# Designing a minibinder for a cupin type-2 domain-containing protein from Bdellovibrio bacteriovorus

Target sequence: MKIIKRAEFQHKQLSSQRTGEVFSRSVVLSELLGMQDVFVHHDIIVPGHRASSPHYHAEVEEFVFVIKGTATIHEGDEASFAKPGDCVVFFPQNENKHFVANDSNEDLEILVVSKSLNTVDVVY

Starting binder: MKLRIIEGKPSWKKNPDIIAMIDAIFDYFEENNVSPSSNLEENAKKLEKLIKEEFGVDMKIEAEKLEKAVRVTLKFNYQGEDEKYVLEIS

Backbone model:
Amino acid sequence: MKIIKRAEFQHKQLSSQRTGEVFSRSVVLSELLGMQDVFVHHDIIVPGHRASSPHYHAEVEEFVFVIKGTATIHEGDEASFAKPGDCVVFFPQNENKHFVANDSNEDLEILVVSKSLNTVDVVY
Amino acid sequence: MKLRIIEGKPSWKKNPDIIAMIDAIFDYFEENNVSPSSNLEENAKKLEKLIKEEFGVDMKIEAEKLEKAVRVTLKFNYQGEDEKYVLEIS
Repeated sequence: MKIIKRAEFQHKQLSSQRTGEVFSRSVVLSELLGMQDVFVHHDIIVPGHRASSPHYHAEVEEFVFVIKGTATIHEGDEASFAKPGDCVVFFPQNENKHFVANDSNEDLEILVVSKSLNTVDVVY
Repeated sequence: MKLRIIEGKPSWKKNPDIIAMIDAIFDYFEENNVSPSSNLEENAKKLEKLIKEEFGVDMKIEAEKLEKAVRVTLKFNYQGEDEKYVLEIS
């Protein structure tokens, strides 16, 4: 059994040097816990930001759980809100690219879970 | 052609710049049909130049032939941290 406490989370600011866009603050919990088969990260998205640019996955299901705040869930031309306790799945091979945004005035916290792969699975 | 990341911080999966650089390396291998029989030292130097020009990153690239693949080691500083990734491309 291995335990990390919430106070030990050390989020890093994600951004793209190519585009200049600033995304979520993220911590890879699976890395801190030494997990091999499951990829887990906790993200904080400030108002007006999104967790990532639009993308889809070739092979993995991506599970999102809303911890705090209100998420705007985008897939293709569709958008829906998710509130604390709601969960979302993005299925692989769906070329309708997806992303999570924070269009609210408070911080958004999400937990993201997927199968761990050792190849590039994301398509932008 | 297939790519595997066999060594590197799992957090690469959240880093769009690192993903883009790895994709650019893989695209180079496909476009130039790089194989274990290719001049790997020459291709590694061309890749270092390509990455510097496209991403502004001073990446050290070493390529080693395997029986059915090329093993590519990437070393670079990214946002103040030293990064190392090992790829297998077949």

All structures and binding outcomes here are computer predictions, not measurements.

## Round 1: K to R at position 13, D to A at 17, F to W at 55, E to A at 81

What happens when these four binder residues change together? In the starting design, our first reference, K13 lies against target F39 and hydrogen-bonds to S116 and the L117 backbone. D17 hydrogen-bonds to target S16 and the Q17 backbone, F55 rests on R18, and E81 forms a salt bridge with K12.

The result is a predicted loss, and the substitutions are dropped. The variant has no reliable placement on the target, and no single change can be blamed.

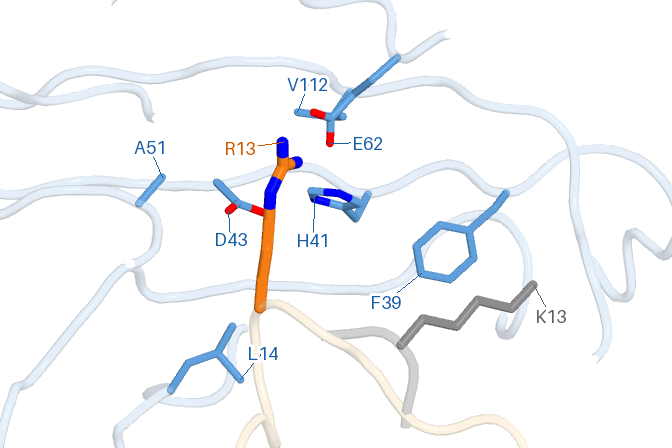
K to R at position 13, overlaid on the reference pose near target F39, H41 and D43, with the old side chain gray, the new one orange and target residues blue. In every panel, a dashed line is a polar contact in that particular model; the description keeps to bonds found in a majority of the models.

## Round 2: F to Y at position 55

What does an added hydroxyl do to binder F55, the third-helix residue resting on target R18?

Computed binding goes down, so F55 stays. The model cannot settle on a bound position. Tyrosine keeps the aromatic ring that can lie against arginine, so the known contact does not explain the loss.

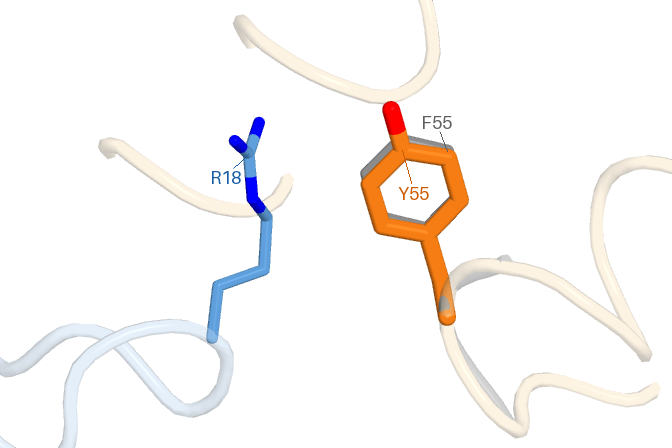
F to Y at position 55, overlaid on the reference pose beside target R18.

## Round 3: K to W at position 13

How does tryptophan fare in place of binder K13, which reaches from the first helix across target F39 to S116 and L117?

It comes out behind in the prediction, with no dependable docking, and is discarded. Lysine pairs a slim, flexible stem with a hydrogen-bonding tip, and a rigid double ring probably cannot reach the same partners.

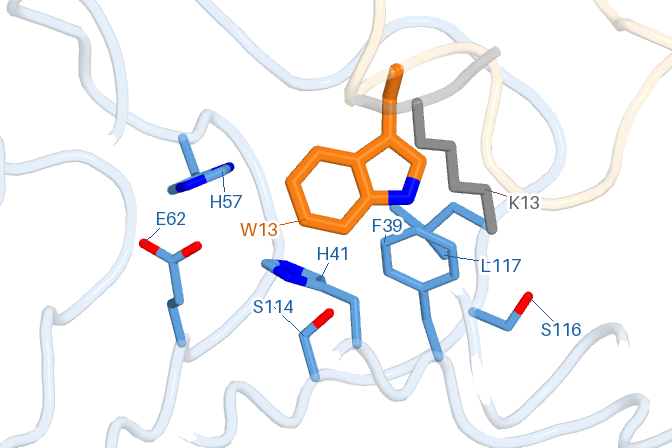
K to W at position 13, overlaid on the reference pose near target F39, S116 and L117.

## Round 4: S to G at position 11

Does it matter if binder S11, which only grazes target V28 and E31, loses its side chain?

The substitution is predicted to be harmful and is not kept. The binder's placement becomes uncertain. Such faint contacts hardly account for this, but glycine's flexibility may unsettle the first helix, which carries several interface residues.

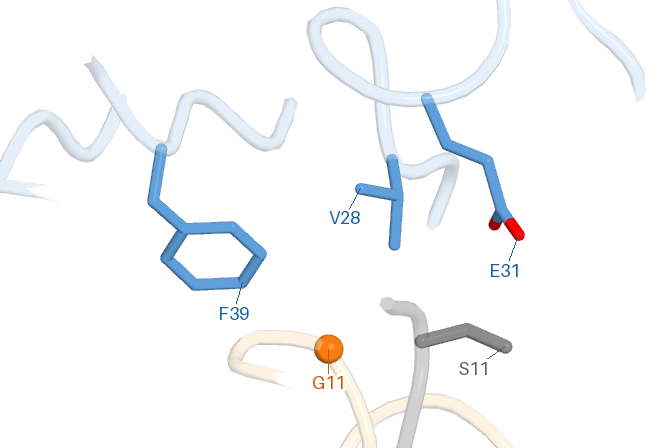
S to G at position 11, with target V28, E31 and F39.

## Round 5: D to P at position 17

What comes of proline at binder D17, the second-helix residue that sits against target S16 and Q17 and hydrogen-bonds to both?

This variant is a poorer predicted binder, so D17 remains. No trustworthy complex emerges. Proline's side chain cannot hydrogen-bond, and it likely gives up the aspartate's hold on this target loop.

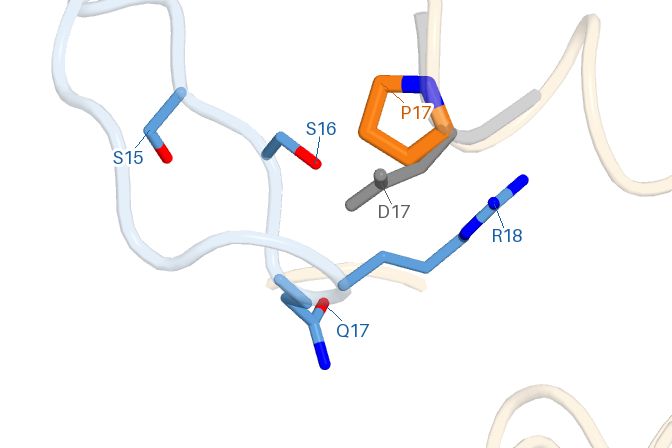
D to P at position 17, overlaid on the reference pose beside target S16, Q17 and R18.

## Round 6: P to Q at position 10

What follows when binder P10, which leans on target E31 from the first helix, becomes glutamine?

A large predicted gain follows, and this design becomes the reference. Q10 lies against target S30, E31 and F39, hydrogen-bonds to S30 and the M35 backbone, and bonds to E31 through its own backbone. Nearby, binder K14 trades its contact with target L14 for a hydrogen bond to S26, while binder N15 meets L14 and binder P16 meets Y124. Glutamine probably helps by supplying what proline lacks: a long polar side chain and a free backbone NH.

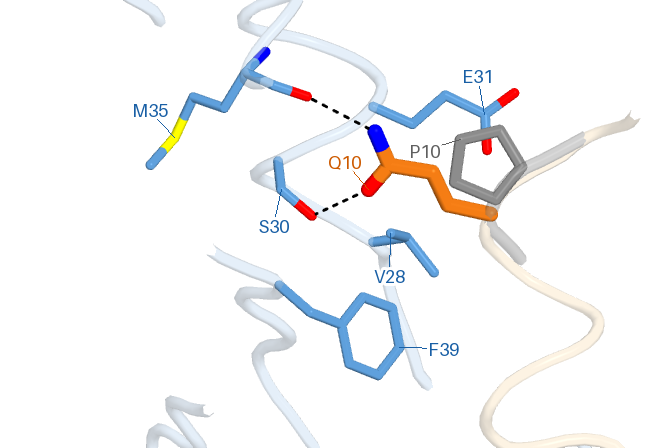
P to Q at position 10, with target S30, E31, M35 and F39.

## Round 7: K to L at position 14

How does leucine compare with binder K14, which touches target F39 and H41, hydrogen-bonds to S26 and forms a salt bridge with D43?

Leucine comes out ahead in the prediction and is carried forward. It gives up both polar links, keeps F39 and H41, and meets target L14, which binder N15 no longer touches. This patch of target strands is largely nonpolar, so burying leucine there may be worth more than a salt bridge that requires stripping water from charged groups.

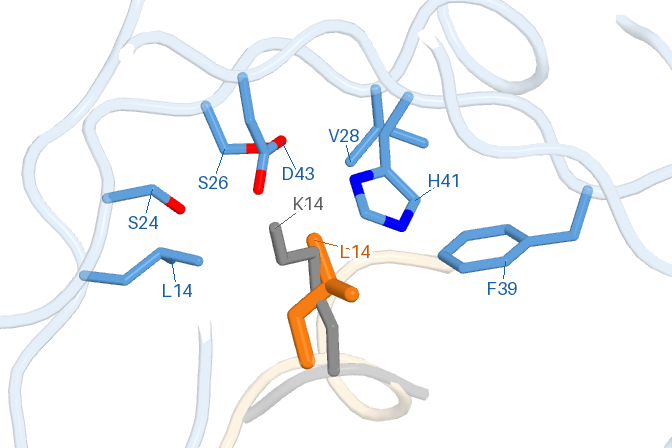
K to L at position 14, with target L14, S26, F39, H41 and D43.

## Round 8: K to Y at position 9

What is the effect of tyrosine at binder K9, a loop residue whose positive charge sits close to that of target K12?

Computed binding falls, and K9 is retained. Y9 only brushes target E31. Removing a like-charge pairing might seem useful, but the ring finds little to rest on, and the contacts give no clear cause for the loss.

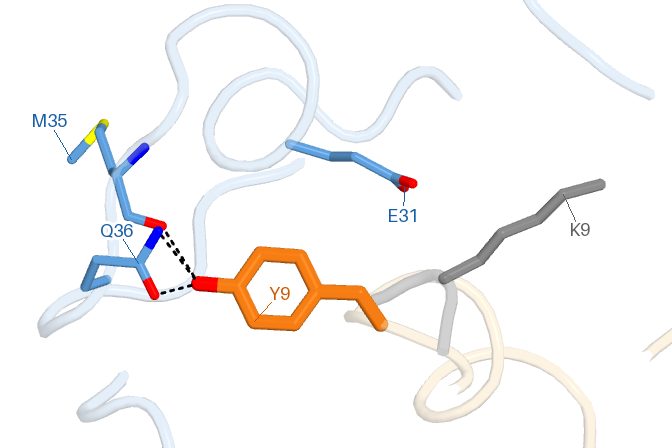
K to Y at position 9, with target E31, M35 and Q36.

## Round 9: K to I at position 13

What if isoleucine replaces binder K13, which now touches target F39 and hydrogen-bonds to the L117 backbone?

That is a predicted loss, and lysine stays. I13 still meets F39 but cannot make the hydrogen bond. Binder I5 also loses its packing on target N118, and Q10 its backbone bond to E31. Together with the tryptophan result, this suggests that the site needs lysine's reach and polar tip as well as nonpolar contact.

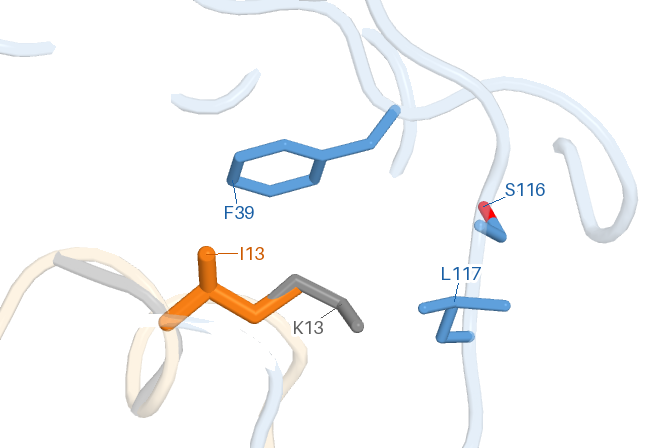
K to I at position 13, with target F39, S116 and L117.

## Round 10: R to G at position 4

How much changes when binder R4, lying against target N118 from the first strand, is cut back to glycine?

The substitution is predicted to be harmless but brings no gain, so the reference stands. G4 hardly reaches N118, which suggests that the arginine's contact contributes little.

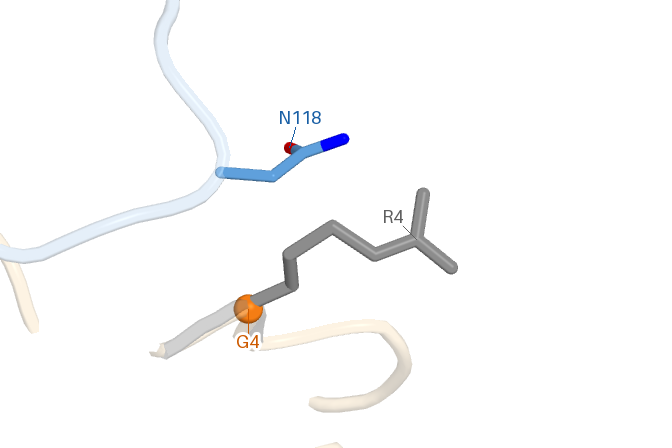
R to G at position 4, beside target N118.

## Round 11: P to E at position 16

What does glutamate do in place of binder P16, which rests on target Y124 from the second helix?

Computed binding stays about level, and the change is not adopted in this round. E16 touches target F23, S53 and Y124 and hydrogen-bonds to the side chain and backbone of S53. The cost of drawing a charged group out of water may cancel the benefit of these contacts.

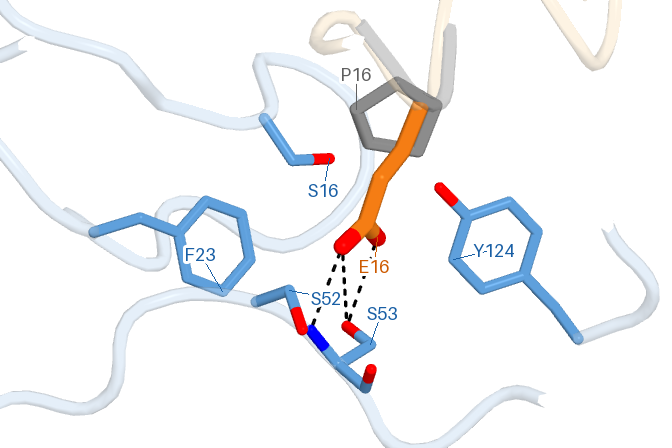
P to E at position 16, with target F23, S53 and Y124.

## Round 12: K to P at position 9

How does proline fare at binder K9, the loop lysine near target K12?

It comes out roughly even in the prediction, and the reference keeps K9. P9 just skims target E31. Binder W12 loses its contact with T119, and E81 its salt bridge with K12, so those links may be dispensable or their loss offset. Neither replacement tried so far suggests that removing this positive charge is enough to help.

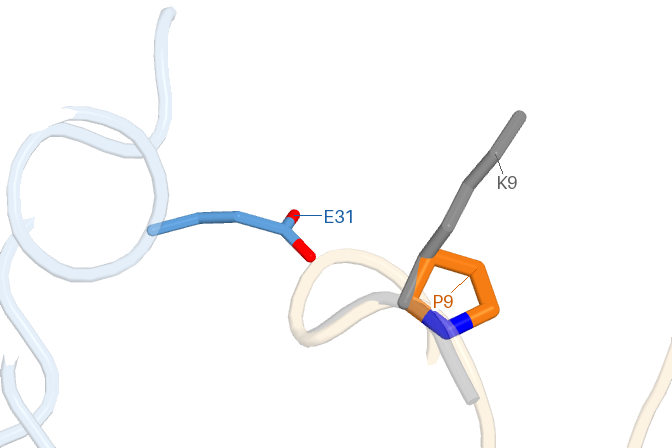
K to P at position 9, beside target E31.

## Round 13: D to T at position 17

What happens with threonine at binder D17, which now sits against target S16 and R18 and hydrogen-bonds to S16 and the Q17 backbone?

The predicted loss is large, and D17 is kept. The model finds no convincing way to dock the variant. Threonine is polar but, like proline, lacks a carboxylate, which probably suits both the loop's hydrogen-bond donors and the nearby positive R18.

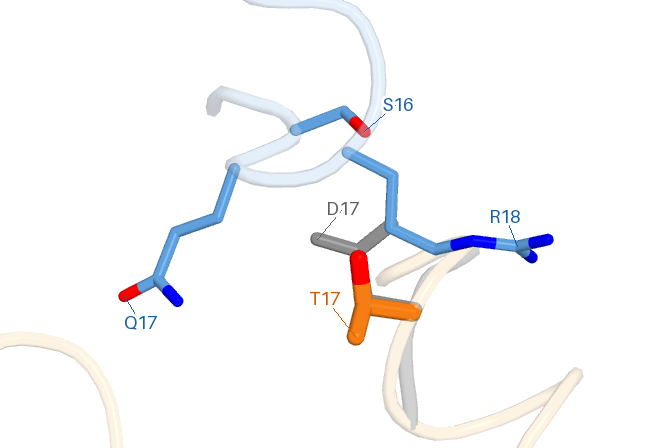
D to T at position 17, overlaid on the reference pose beside target S16, Q17 and R18.

## Round 14: R to G at position 4, I to V at 5, P to E at 16, D to K at 23

What do these substitutions do as a group? Binder R4 touches target N118, while I5 touches N118 and T119 and shares a backbone hydrogen bond with N118. P16 rests on target Y124, and D23, in the second helix, grazes V120.

The variant is a better predicted binder, and all four enter the reference. V5 keeps its N118 contacts but leaves T119, G4 scarcely meets N118, and K23 has no lasting target contact. E16 again adds F23 and S53, while binder I19 shifts from target Y124 to V120. The changes at 4 and 16 were neutral alone, so the gain may come from 5, 23 or the combination.

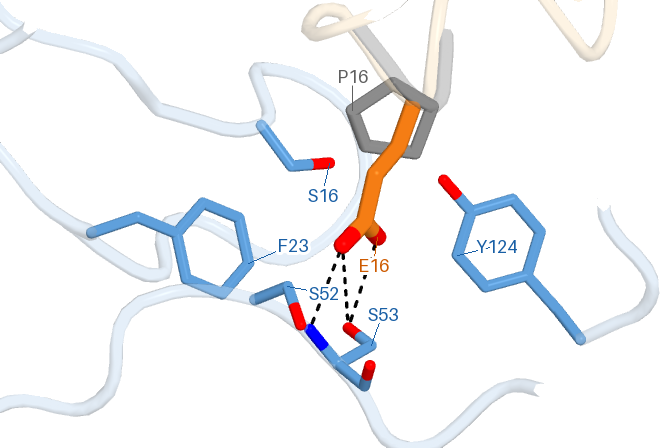
P to E at position 16, with target F23, S52, S53 and Y124.

## Round 15: V to Y at position 5, K to M at 9, W to T at 12, E to Q at 81

How does the binder respond to this set? Its V5 touches target N118 and bonds to it backbone to backbone, K9 sits near target K12, W12 covers T119 and V120, and E81 pairs with K12.

Computed binding drops sharply, and none is kept. The binder shifts on the target. Y5 touches N118 without the backbone bond, M9 brushes L117 through T119, T12 grazes F39, and Q81 has no stable partner. Binder Q10 loses its links to E31 and M35. Shrinking W12 may contribute, but the effects cannot be separated.

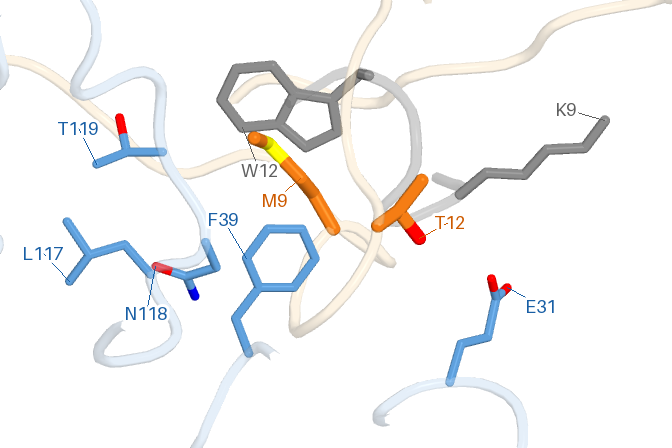
W to T at position 12 and K to M at position 9, with the old binder overlaid on the new pose near target E31, F39 and L117 through T119.

## Round 16: E to P at position 16

What if binder E16, which touches target F23 and Y124 and hydrogen-bonds to S53, returns to proline?

The prediction is essentially unchanged, and E16 stays. P16 touches only Y124. The glutamate's extra contacts therefore appear unnecessary for the predicted gain of round 14.

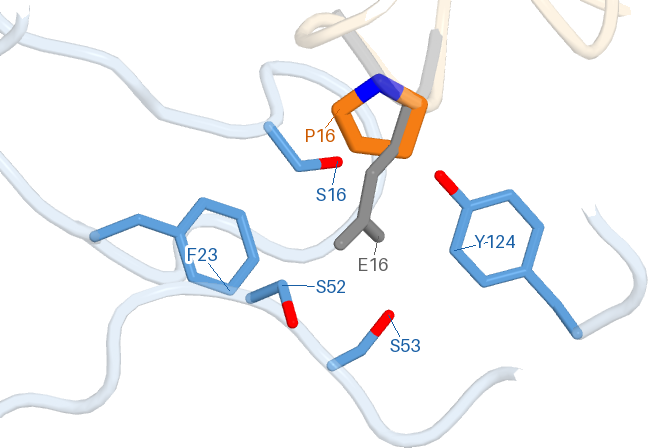
E to P at position 16, with target F23, S53 and Y124.

## Round 17: L to W at position 3, Q to D at 10, E to V at 16, D to N at 17

What results from changing these together? Binder L3, in the first strand, touches target V120 and bonds through its backbone to T119. Q10 engages target S30, E31, M35 and F39, E16 meets F23, S53 and Y124, and D17 holds the loop from S16 to R18.

The variant comes out far behind in the prediction, with no credible bound arrangement, and is set aside. D10 could bring a negative charge near target E31, and N17 removes one near R18. Either might hurt, though neither is tested alone.

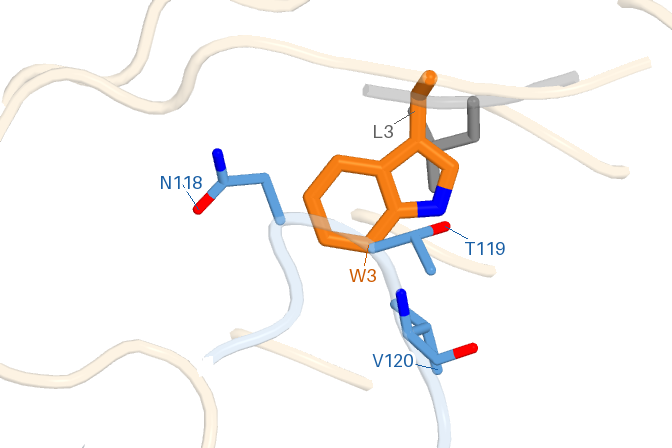
L to W at position 3, overlaid on the reference pose near target N118, T119 and V120.

## Round 18: L to I at position 3, S to N at 11, L to F at 14, E to Y at 16

How does this combination fare? Binder L3 engages target T119 and V120, and S11 grazes V28 and E31. Binder L14 sits on target L14, F39 and H41, and E16 meets F23, S53 and Y124.

It is a much poorer predicted binder, so the reference holds. F14 extends its contacts to target S26 and V28, but I3 loses the T119 bond and V120, Y16 loses the S53 bonds and F23, and N11 only brushes V28. Binder V5 and I19 also stop packing on N118 and V120. A looser hold on that target loop may matter, although no single substitution is isolated.

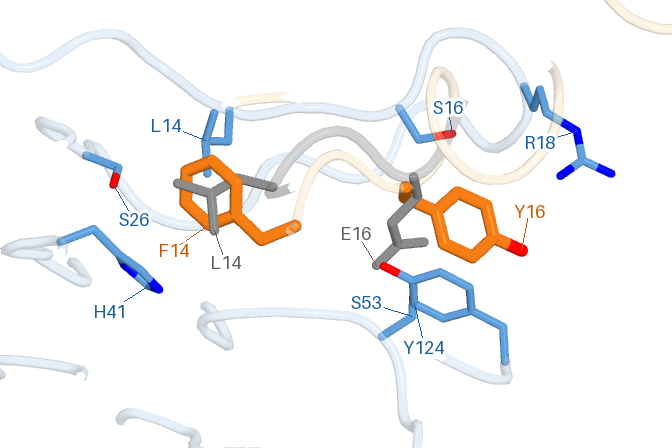
L to F at position 14 and E to Y at position 16, with target L14, S26, H41, S53 and Y124.

## Round 19: W to H at position 12

What does histidine do in place of binder W12, which covers target T119 and V120 from the first helix?

It is predicted to be harmful, and W12 stays. H12 makes no sustained target contact. Binder V5 moves its packing from N118 to T119, and I19 from V120 to Y124. Histidine, like the threonine tried earlier, is probably too small and polar to cover this surface.

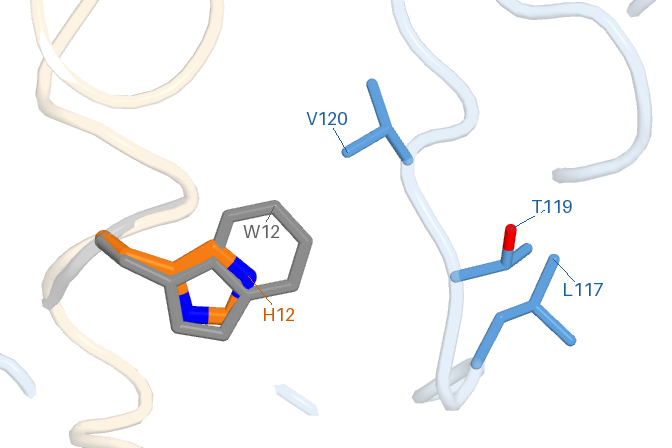
W to H at position 12, with target L117, T119 and V120.

## The final design and what the predictions favor

The best design is the reference from round 14: MKLGVIEGKQSWKLNEDIIAMIKAIFDYFEENNVSPSSNLEENAKKLEKLIKEEFGVDMKIEAEKLEKAVRVTLKFNYQGEDEKYVLEIS

It carries G4, V5, Q10, L14, E16 and K23, and it is a far better predicted binder than the start, with a confidently modelled interface.

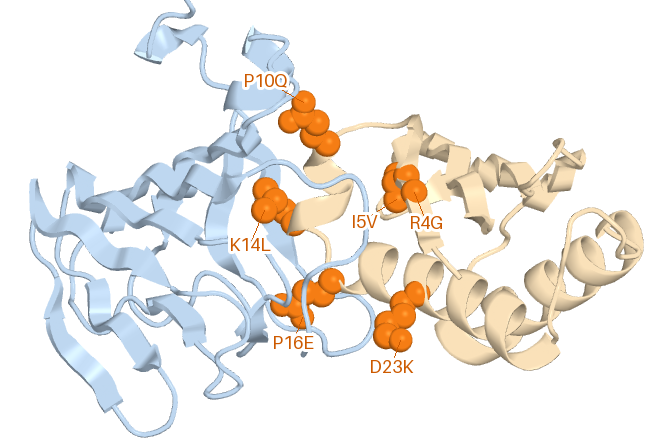
The final complex, with the target pale blue, the binder pale orange and side chains that differ from the start as orange spheres.

The predictions favor a first helix with glutamine at 10 to hydrogen-bond around target S30, E31 and M35, and leucine at 14 for the patch of target L14, F39 and H41. The same helix does best with tryptophan at 12 over T119 and V120, and lysine at 13 reaching past F39 to S116 and L117.

Beyond that helix, they favor aspartate at binder position 17 against the target's S16 to R18 loop, and phenylalanine at 55 on R18. The final model also has backbone bonds from binder L3 and V5 to target T119 and N118, with binder I19 on V120 and V122 and binder Y78 and Q79 on Q17, though these contacts are not tested individually.

Binder position 4 tolerates glycine, and 16 accepts proline or glutamate. The predictions argue against glycine at 11, tyrosine at 9 or 55, a small polar residue at 12, a bulky nonpolar one at 13, and loss of the carboxylate at 17.